The target was a 4'-phosphopantetheinyl transferase superfamily protein from Lactobacillaceae.

Target sequence: MIIGIGTDIQEIKRIENILIKYDQLVIGEIYSREEWTSIFNSKTPYLKATILFSMKESVTKAMGTGFRGFKFSDIVVEFGDKINIKILPNNLYEYKHANFHCTFSYSESLVYTTVILERKHA

Starting nanobody, numbered sequentially along the chain: EVQLVESGGGLVQAGGSLRLSCAASGSTFNTFFTGWYRQAPGKQRVVVASIFSTGSTAYSNSVKGRFTISRDNAKNTVYLQMNSLKPEDTAVYYCWLLNRGMGDYWGQGTQVTVSS

Folding the sequences together gives this model.
């Protein structure tokens, strides 16, 4: 059962400016250690950082009012065969058994992300 | 557009306390982070404490356990409670806000001087 949807569009240059301007204490509230390592090792680090940021925005929109008290670094986006979402302090029981269906697209300047939140039937 | 106004700075003896306030006016609807930076004479501006829009906080190691950041959403005001002040805390303290559109805003700064 689909219980939420979120979408987001984000400018790559805006994320680049933040990463250049602010120190690691601020950056560490946006990206987990694992995500930052992935950004640092990427051939296109600002594109990857923007995809991750926009994905987190879409996750929060899909969860709606059920996402409270978490930093963006608590939402971990993992790339693999599919995009996986892990929420580090799992304080919301209703999302423990939920599926996040995630996708993105980009241009030279913009990233677009969409997240669909689905609850498994028992 | 957001305007930030700091207050509460001053001269204090080592071991003393101060409470800084940062009142925000204008459109704060999309606030992402707010917090405090400081700049000691001849040094770069560095982060002291931040508070995420959901209430999560982070502190630099030099102030952890001594300083507390908090927010009053009804007043659009962020506070920095500074306890056990040391001479090395002497700096201009800047209130800072980052909105979710990635625009940043800074206050004019307030001087904190800690005498031994």
């Amino acid at each position: 059962m689909i219980i939420g949807i979120g979408t987001d569009i984000q400018e790559i240059k805006r994320i680049e400016n933040i990463l250049i301007k602010y120190d690691q204490l601020v950056i560490g509230e946006i990206y987990s250690r694992e995500e930052w390592t992935s950004i640092f090792n990427s051939k296109t680090p600002y594109l990857k950082a923007t995809i991750l940021f926009s994905m987190k925005e879409s996750v929060t929109k899909a969860m709606g009012t059920g996402f409270r008290g978490f930093k963006f670094s608590d939402i971990v986006v993992e790339f693999g065969d599919k995009i996986n979402i892990k929420i580090l302090p799992n304080n919301l029981y209703e999302y423990k058994h939920a599926n996040f269906h995630c996708t993105f697209s980009y241009s030279e300047s913009l990233v677009y992300t969409t997240v669909i939140l689905e609850r498994k039937h028992a | 557009e957001v305007q930030l106004v700091e207050s509460g700075g001053g001269l204090v003896q080592a071991g003393g306390s101060l409470r800084l306030s940062c009142a925000a006016s204008g459109s704060t609807f999309n606030t992402f982070f707010t917090g405090w930076y400081r700049q000691a004479p001849g040094k770069q501006r560095v982060v002291v404490a931040s508070i995420f829009s959901t209430g999560s906080t982070a502190y630099s190691n030099s102030v952890k356990g001594r300083f507390t950041i908090s927010r009053d959403n009804a007043k659009n005001t962020v506070y920095l409670q500074m306890n056990s002040l040391k001479p090395e805390d002497t700096a201009v303290y800047y209130c800072w806000l980052l909105n979710r559109g990635m625009g940043d805003y800074w206050g004019q700064g307030t001087q904190v001087t800690v005498s031994s």

All structures and binding effects were computed rather than measured, and may be mistaken.

The first design carried M102A in CDR3, where the binder's Met102 had rested against target Arg14, Ile15, Ile18 and Phe53. Introducing it lowered the predicted affinity. No reliable binding mode emerged, but alanine was probably too short to fill this largely hydrophobic patch.

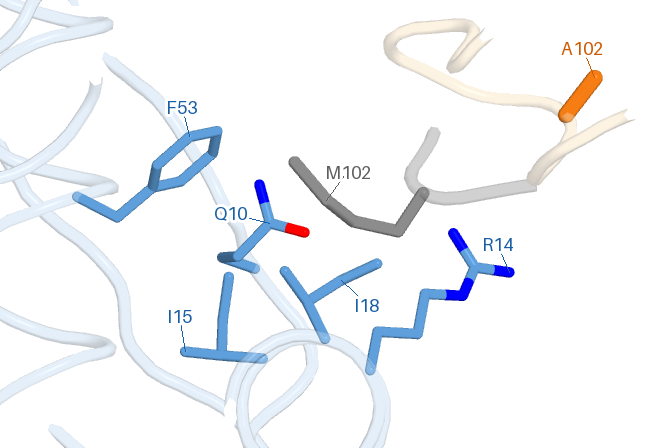
M102A is overlaid on the parent pose near target Arg14, Ile15, Ile18 and Phe53, with the old side chain gray, the new one orange and target residues blue. Throughout, dashed lines are the polar contacts of just the one model drawn; a bond that most other predictions lack is treated as absent in the text.

T54D/M102A combined that truncation with a mutation in CDR2, where Thr54 had touched target Gly69 and hydrogen-bonded to the backbone of Phe70. With this pair, affinity was expected to decrease. The complex could not be modelled with confidence, and the loss of methionine alone may have accounted for the decline.

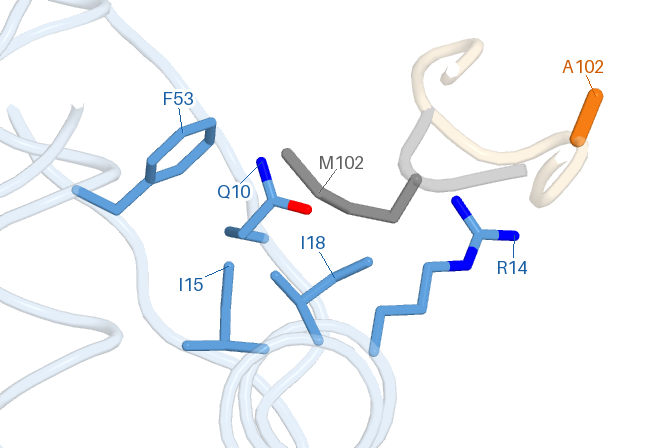
M102A from the double mutant is overlaid on the parent pose beside target Arg14, Ile15, Ile18 and Phe53.

F32L removed a CDR1 ring that had sat among target Ile30, Phe53 and Phe72. This binder was a weaker predicted hit than the parent sequence. Its placement was uncertain, though the smaller leucine plausibly covered the two target rings less well.

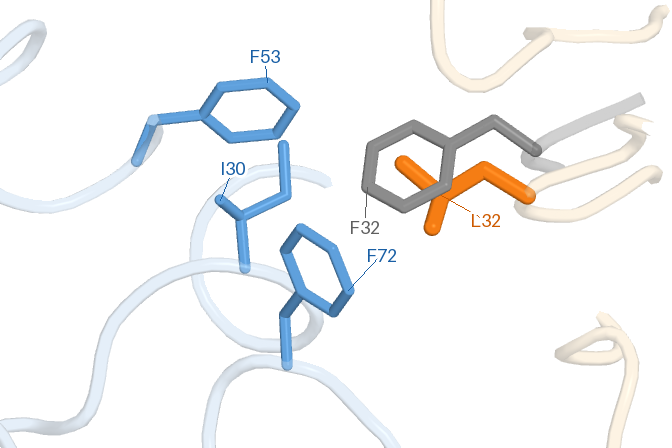
F32L is shown with target Ile30, Phe53 and Phe72.

F32Y added a hydroxyl to the same ring, which faced that hydrophobic cluster. The mutation yielded a looser binder in the prediction. No dependable structure was obtained, but a polar group may have been costly to bury there.

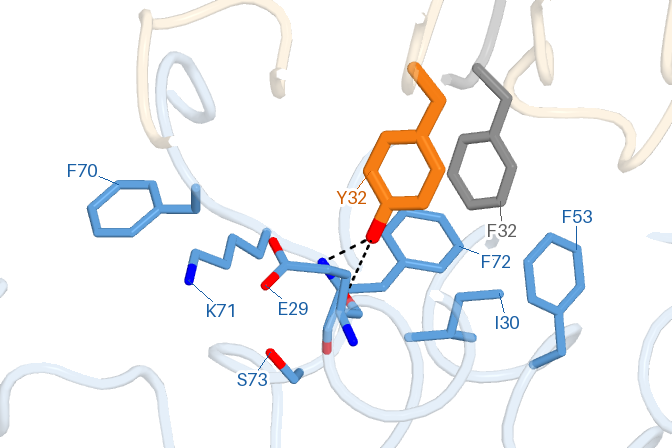
F32Y is shown among target residues including Ile30, Phe53 and Phe72.

T54L put a larger, nonpolar side chain in place of the threonine lying against target Gly69 and Phe70. The result was a predicted loss of affinity. The pose was unresolved, but leucine presumably suited the polar backbone of this target loop less well.

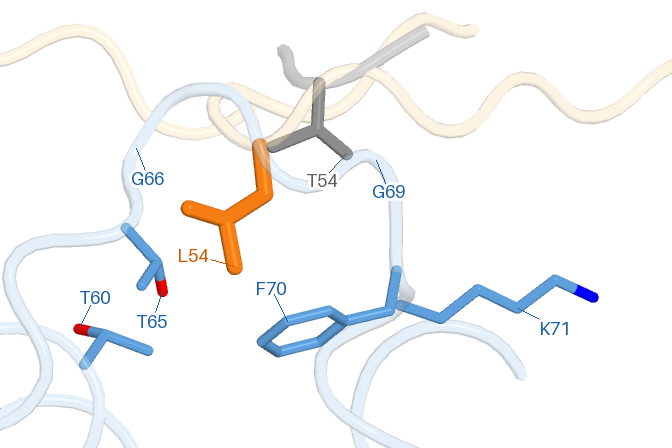
T54L is shown beside the target loop containing Gly69, Phe70 and Lys71.

S50L/A58K changed two CDR2 residues: Ser50 had hydrogen-bonded to target Glu29, and Ala58 had touched target Leu25 and Glu29. Introducing the pair raised the predicted affinity, and this design became the parent sequence. Leu50 lay against target Leu25 and Val26, while Lys58 formed a salt bridge with target Glu29. Other contacts shifted too, with the binder's Arg100 reaching target Thr60 and Phe72, and its Thr54 losing the hydrogen bond to target Phe70. Either the added hydrophobic contact or the charge pairing could have helped, and neither mutation was tried alone.

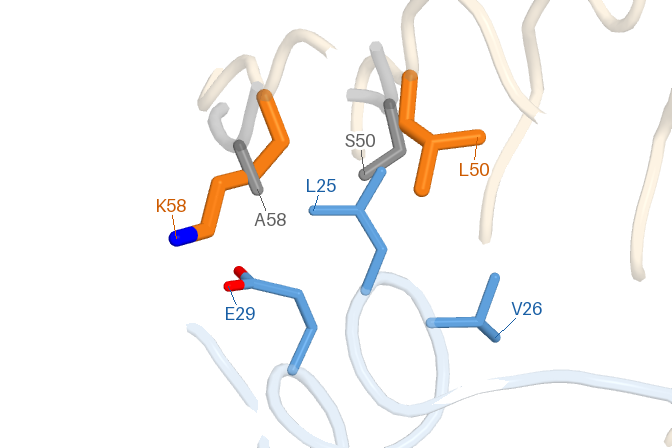
S50L/A58K is shown with target Leu25, Val26 and Glu29.

In F52T/D104E, the replaced Phe52 of CDR2 had contacted target Glu29 and Lys71, while Asp104 of CDR3 had made a salt bridge to target Lys21 and a hydrogen bond to Tyr22. Affinity was expected to fall sharply from that of the new parent sequence. No reliable pose was found. Removing the ring, displacing the carboxylate on a longer side chain, or both may have been responsible.

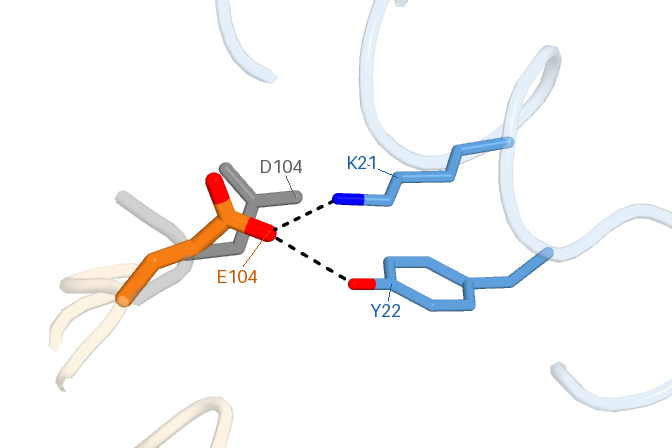
D104E is shown with target Lys21 and Tyr22.

T54D was next applied alone, replacing a threonine that now rested on target Gly69 and Phe70. It yielded a far tighter predicted binder and was carried forward. Asp54 contacted target Phe70 and Lys71, although it also lay near the like-charged Glu29, and the binder's Gly101 lost its backbone hydrogen bond to target Arg14. Attraction to the target lysine may have contributed, but no salt bridge appeared, and the contacts did not explain the size of the gain.

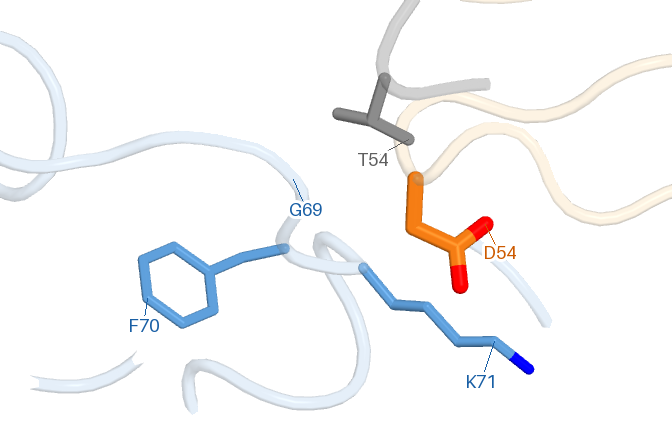
T54D is shown with target Gly69, Phe70 and Lys71.

F32L/G103N replaced both the ring facing target Ile30, Phe53 and Phe72 and a CDR3 glycine that had only grazed target Arg14. Predicted affinity was about level with that of the parent sequence, which was retained. Leu32 kept only target Phe72, while Asn103 lay against target Arg14 and hydrogen-bonded to it. Given the earlier result for F32L alone, the new bond may have offset poorer packing.

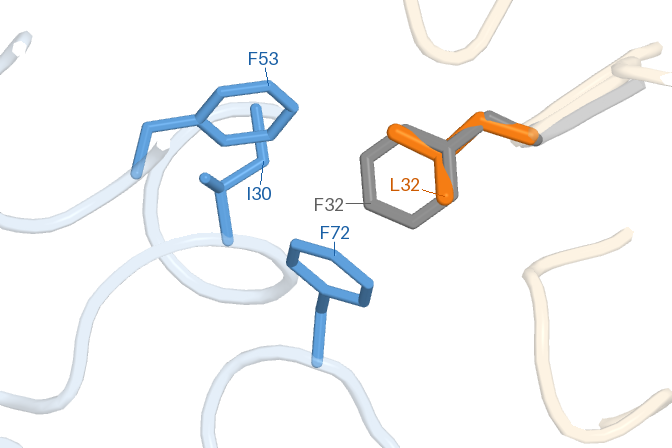
F32L from the double mutant is shown with target Ile30, Phe53 and Phe72.

F33L/M102A shrank Phe33 of CDR1, which had covered target Val26, Glu29 and Ile30, and Met102, which had covered target Ile15, Ile18 and Phe53. Introducing both greatly lowered the computed affinity. Leu33 reached only target Val26, and Ala102 only target Phe53. Thinner packing on the target's helices was the likely cause, though the share due to F33L was not isolated.

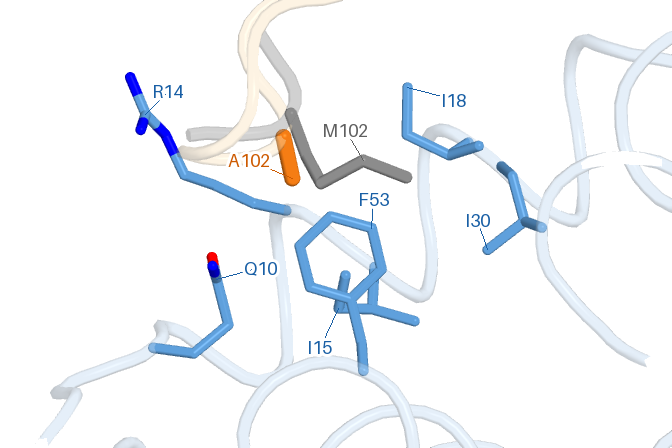
M102A from this pair is shown with target Ile15, Ile18, Ile30 and Phe53.

M102A was then tried alone on the same parent sequence, removing the methionine from target Ile15, Ile18 and Phe53. Affinity was again expected to decrease. Ala102 touched target Arg14 and Phe53 but neither isoleucine, supporting the inference that this patch needed a long nonpolar side chain.

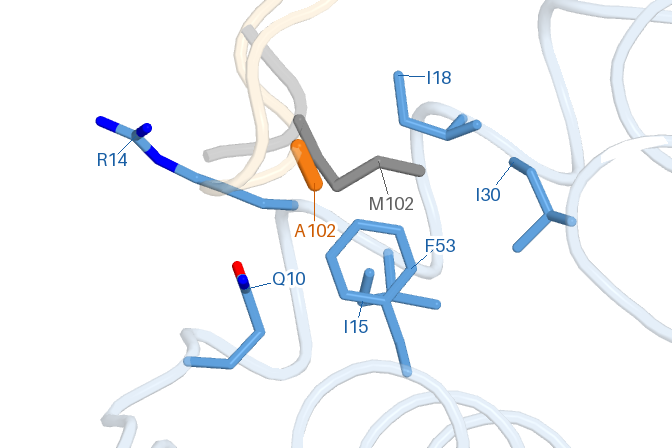
M102A is shown with target Arg14, Ile15, Ile18 and Phe53.

R100D reversed the charge of a CDR3 arginine that had formed a salt bridge with target Glu57 and a hydrogen bond with Thr60. This binder was a stronger predicted hit and became the parent sequence. Asp100 hydrogen-bonded through its backbone to target Gln10 and leaned on target Phe67, which the binder's Asn30 and Phe32 now also reached. The shorter side chain may have let both loops settle around that ring, outweighing the lost salt bridge and the like charge now near target Glu57.

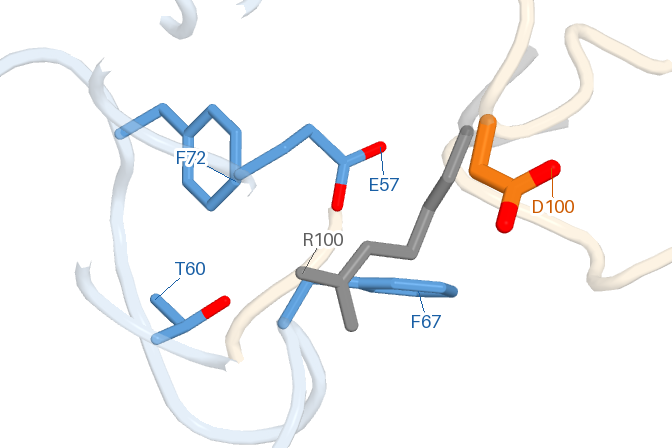
R100D is shown with target Glu57, Thr60, Phe67 and Phe72.

W96R replaced a CDR3 tryptophan that had hydrogen-bonded to target Tyr22 and pressed against both it and Val26. A large loss of affinity was predicted. The binder could not be placed reliably, but a flexible, charged arginine was probably a poor substitute for the broad indole ring.

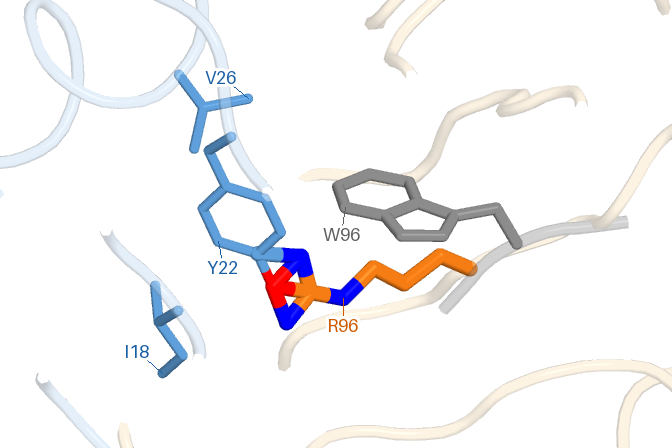
W96R is shown with target Ile18, Tyr22 and Val26.

F32Y/G103A altered Phe32, by now set among target Phe53, Phe67 and Phe72, and Gly103, which lay at the edge of target Arg14. Together they yielded a much looser modelled binder. Tyr32 lost target Phe53, and Ala103 made no lasting contact. The binder's Asn30 also left target Phe67, and its Ser53 lost a backbone hydrogen bond with target Gly69. The hydroxyl may have unsettled the aromatic cluster, although an effect of alanine on loop shape could not be excluded.

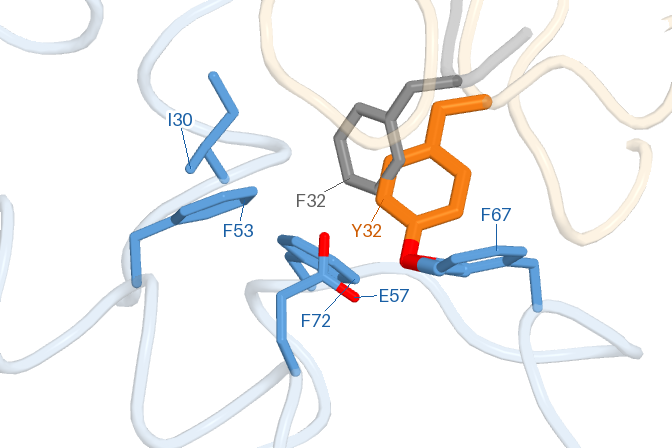
F32Y is shown with target Phe53, Phe67 and Phe72.

S53E/N99G changed Ser53 of CDR2, which had hydrogen-bonded to the backbone of target Gly69 and Phe70, and Asn99 of CDR3, which had no consistent partner on the target. Introducing the pair steeply lowered the predicted affinity. Glu53 touched target Phe70 but made neither bond, and CDR1 lost contacts with target Phe53 and Phe67. A new salt bridge from the binder's Asp54 to target Lys71 did not compensate. Glutamate may have been too large for this close approach, and glycine may have loosened CDR3.

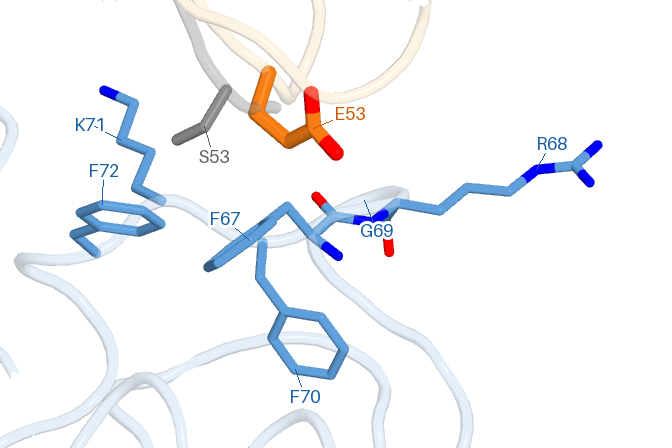
S53E is shown beside the target stretch from Phe67 to Phe72.

F32W enlarged the ring that lay among target Phe53, Phe67 and Phe72. With this mutation, affinity was expected to drop substantially. Trp32 kept the same partners, but the binder's Asn30 lost target Phe67 and its Ser53 lost the backbone bond with target Gly69. The extra bulk probably pushed these neighbours away from the target loop.

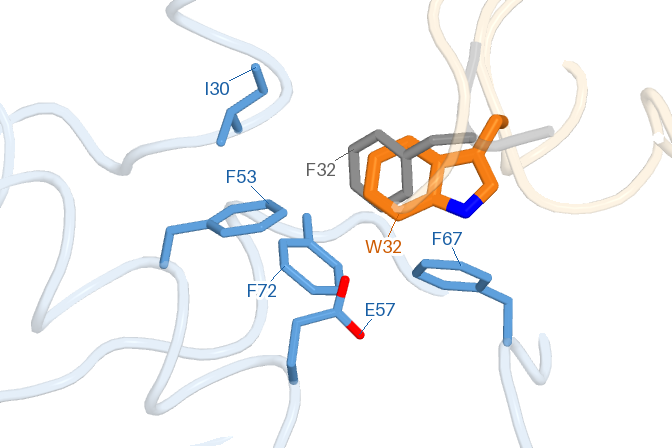
F32W is shown with target Ile30, Phe53, Phe67 and Phe72.

D104N/Y105V neutralised Asp104, which had touched target Ile18, paired with Lys21 and hydrogen-bonded to Tyr22, and replaced its CDR3 neighbour Tyr105, which had no persistent target contact. This binder was a far weaker predicted hit than the parent sequence. Its binding mode remained uncertain. Loss of the salt bridge was a plausible cause, but the binder's Tyr105 may also have supported the loop.

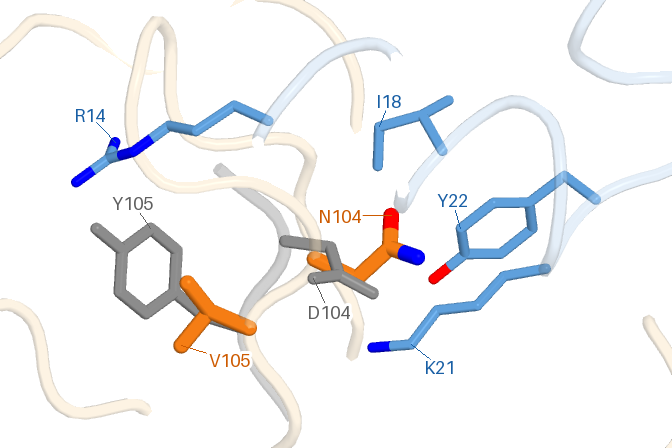
D104N/Y105V is overlaid on the parent pose near target Arg14, Ile18, Lys21 and Tyr22.

The best design overall carried S50L/T54D/A58K/R100D. It was predicted to bind far better than the starting nanobody, and its interface was modelled with confidence.

Final sequence: EVQLVESGGGLVQAGGSLRLSCAASGSTFNTFFTGWYRQAPGKQRVVVALIFSDGSTKYSNSVKGRFTISRDNAKNTVYLQMNSLKPEDTAVYYCWLLNDGMGDYWGQGTQVTVSS

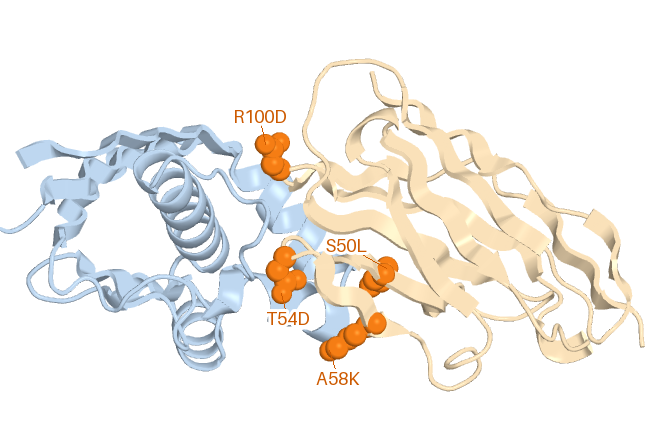
The final complex is shown with the target pale blue, the binder pale orange and the side chains that differ from the start as orange spheres.

Taken together, the predictions favored large hydrophobic side chains against the target's helices: the binder's Met102 on target Ile15, Ile18 and Phe53, its Trp96 on target Tyr22 and Val26, and probably its Phe33 on target Val26 and Ile30. At binder position 32, phenylalanine suited the cluster of target Phe53, Phe67 and Phe72, and leucine matched it only alongside G103N.

Around this core, they favored short acidic residues at binder positions 54 and 100, beside the target loop from Phe67 to Lys71, despite nearby target glutamates. The binder's Leu50 and Lys58 were favored as a pair, and both finally rested on target Leu25, without the earlier salt bridge to Glu29. Evidence from double mutants alone also supported keeping the binder's aromatic Phe52, its small Ser53 against the target backbone, and its Asp104 next to target Lys21 and Tyr22. The predictions argued against shortening the binder's Met102, exchanging its Trp96 for arginine, adding bulk or a hydroxyl at position 32, and placing leucine at position 54.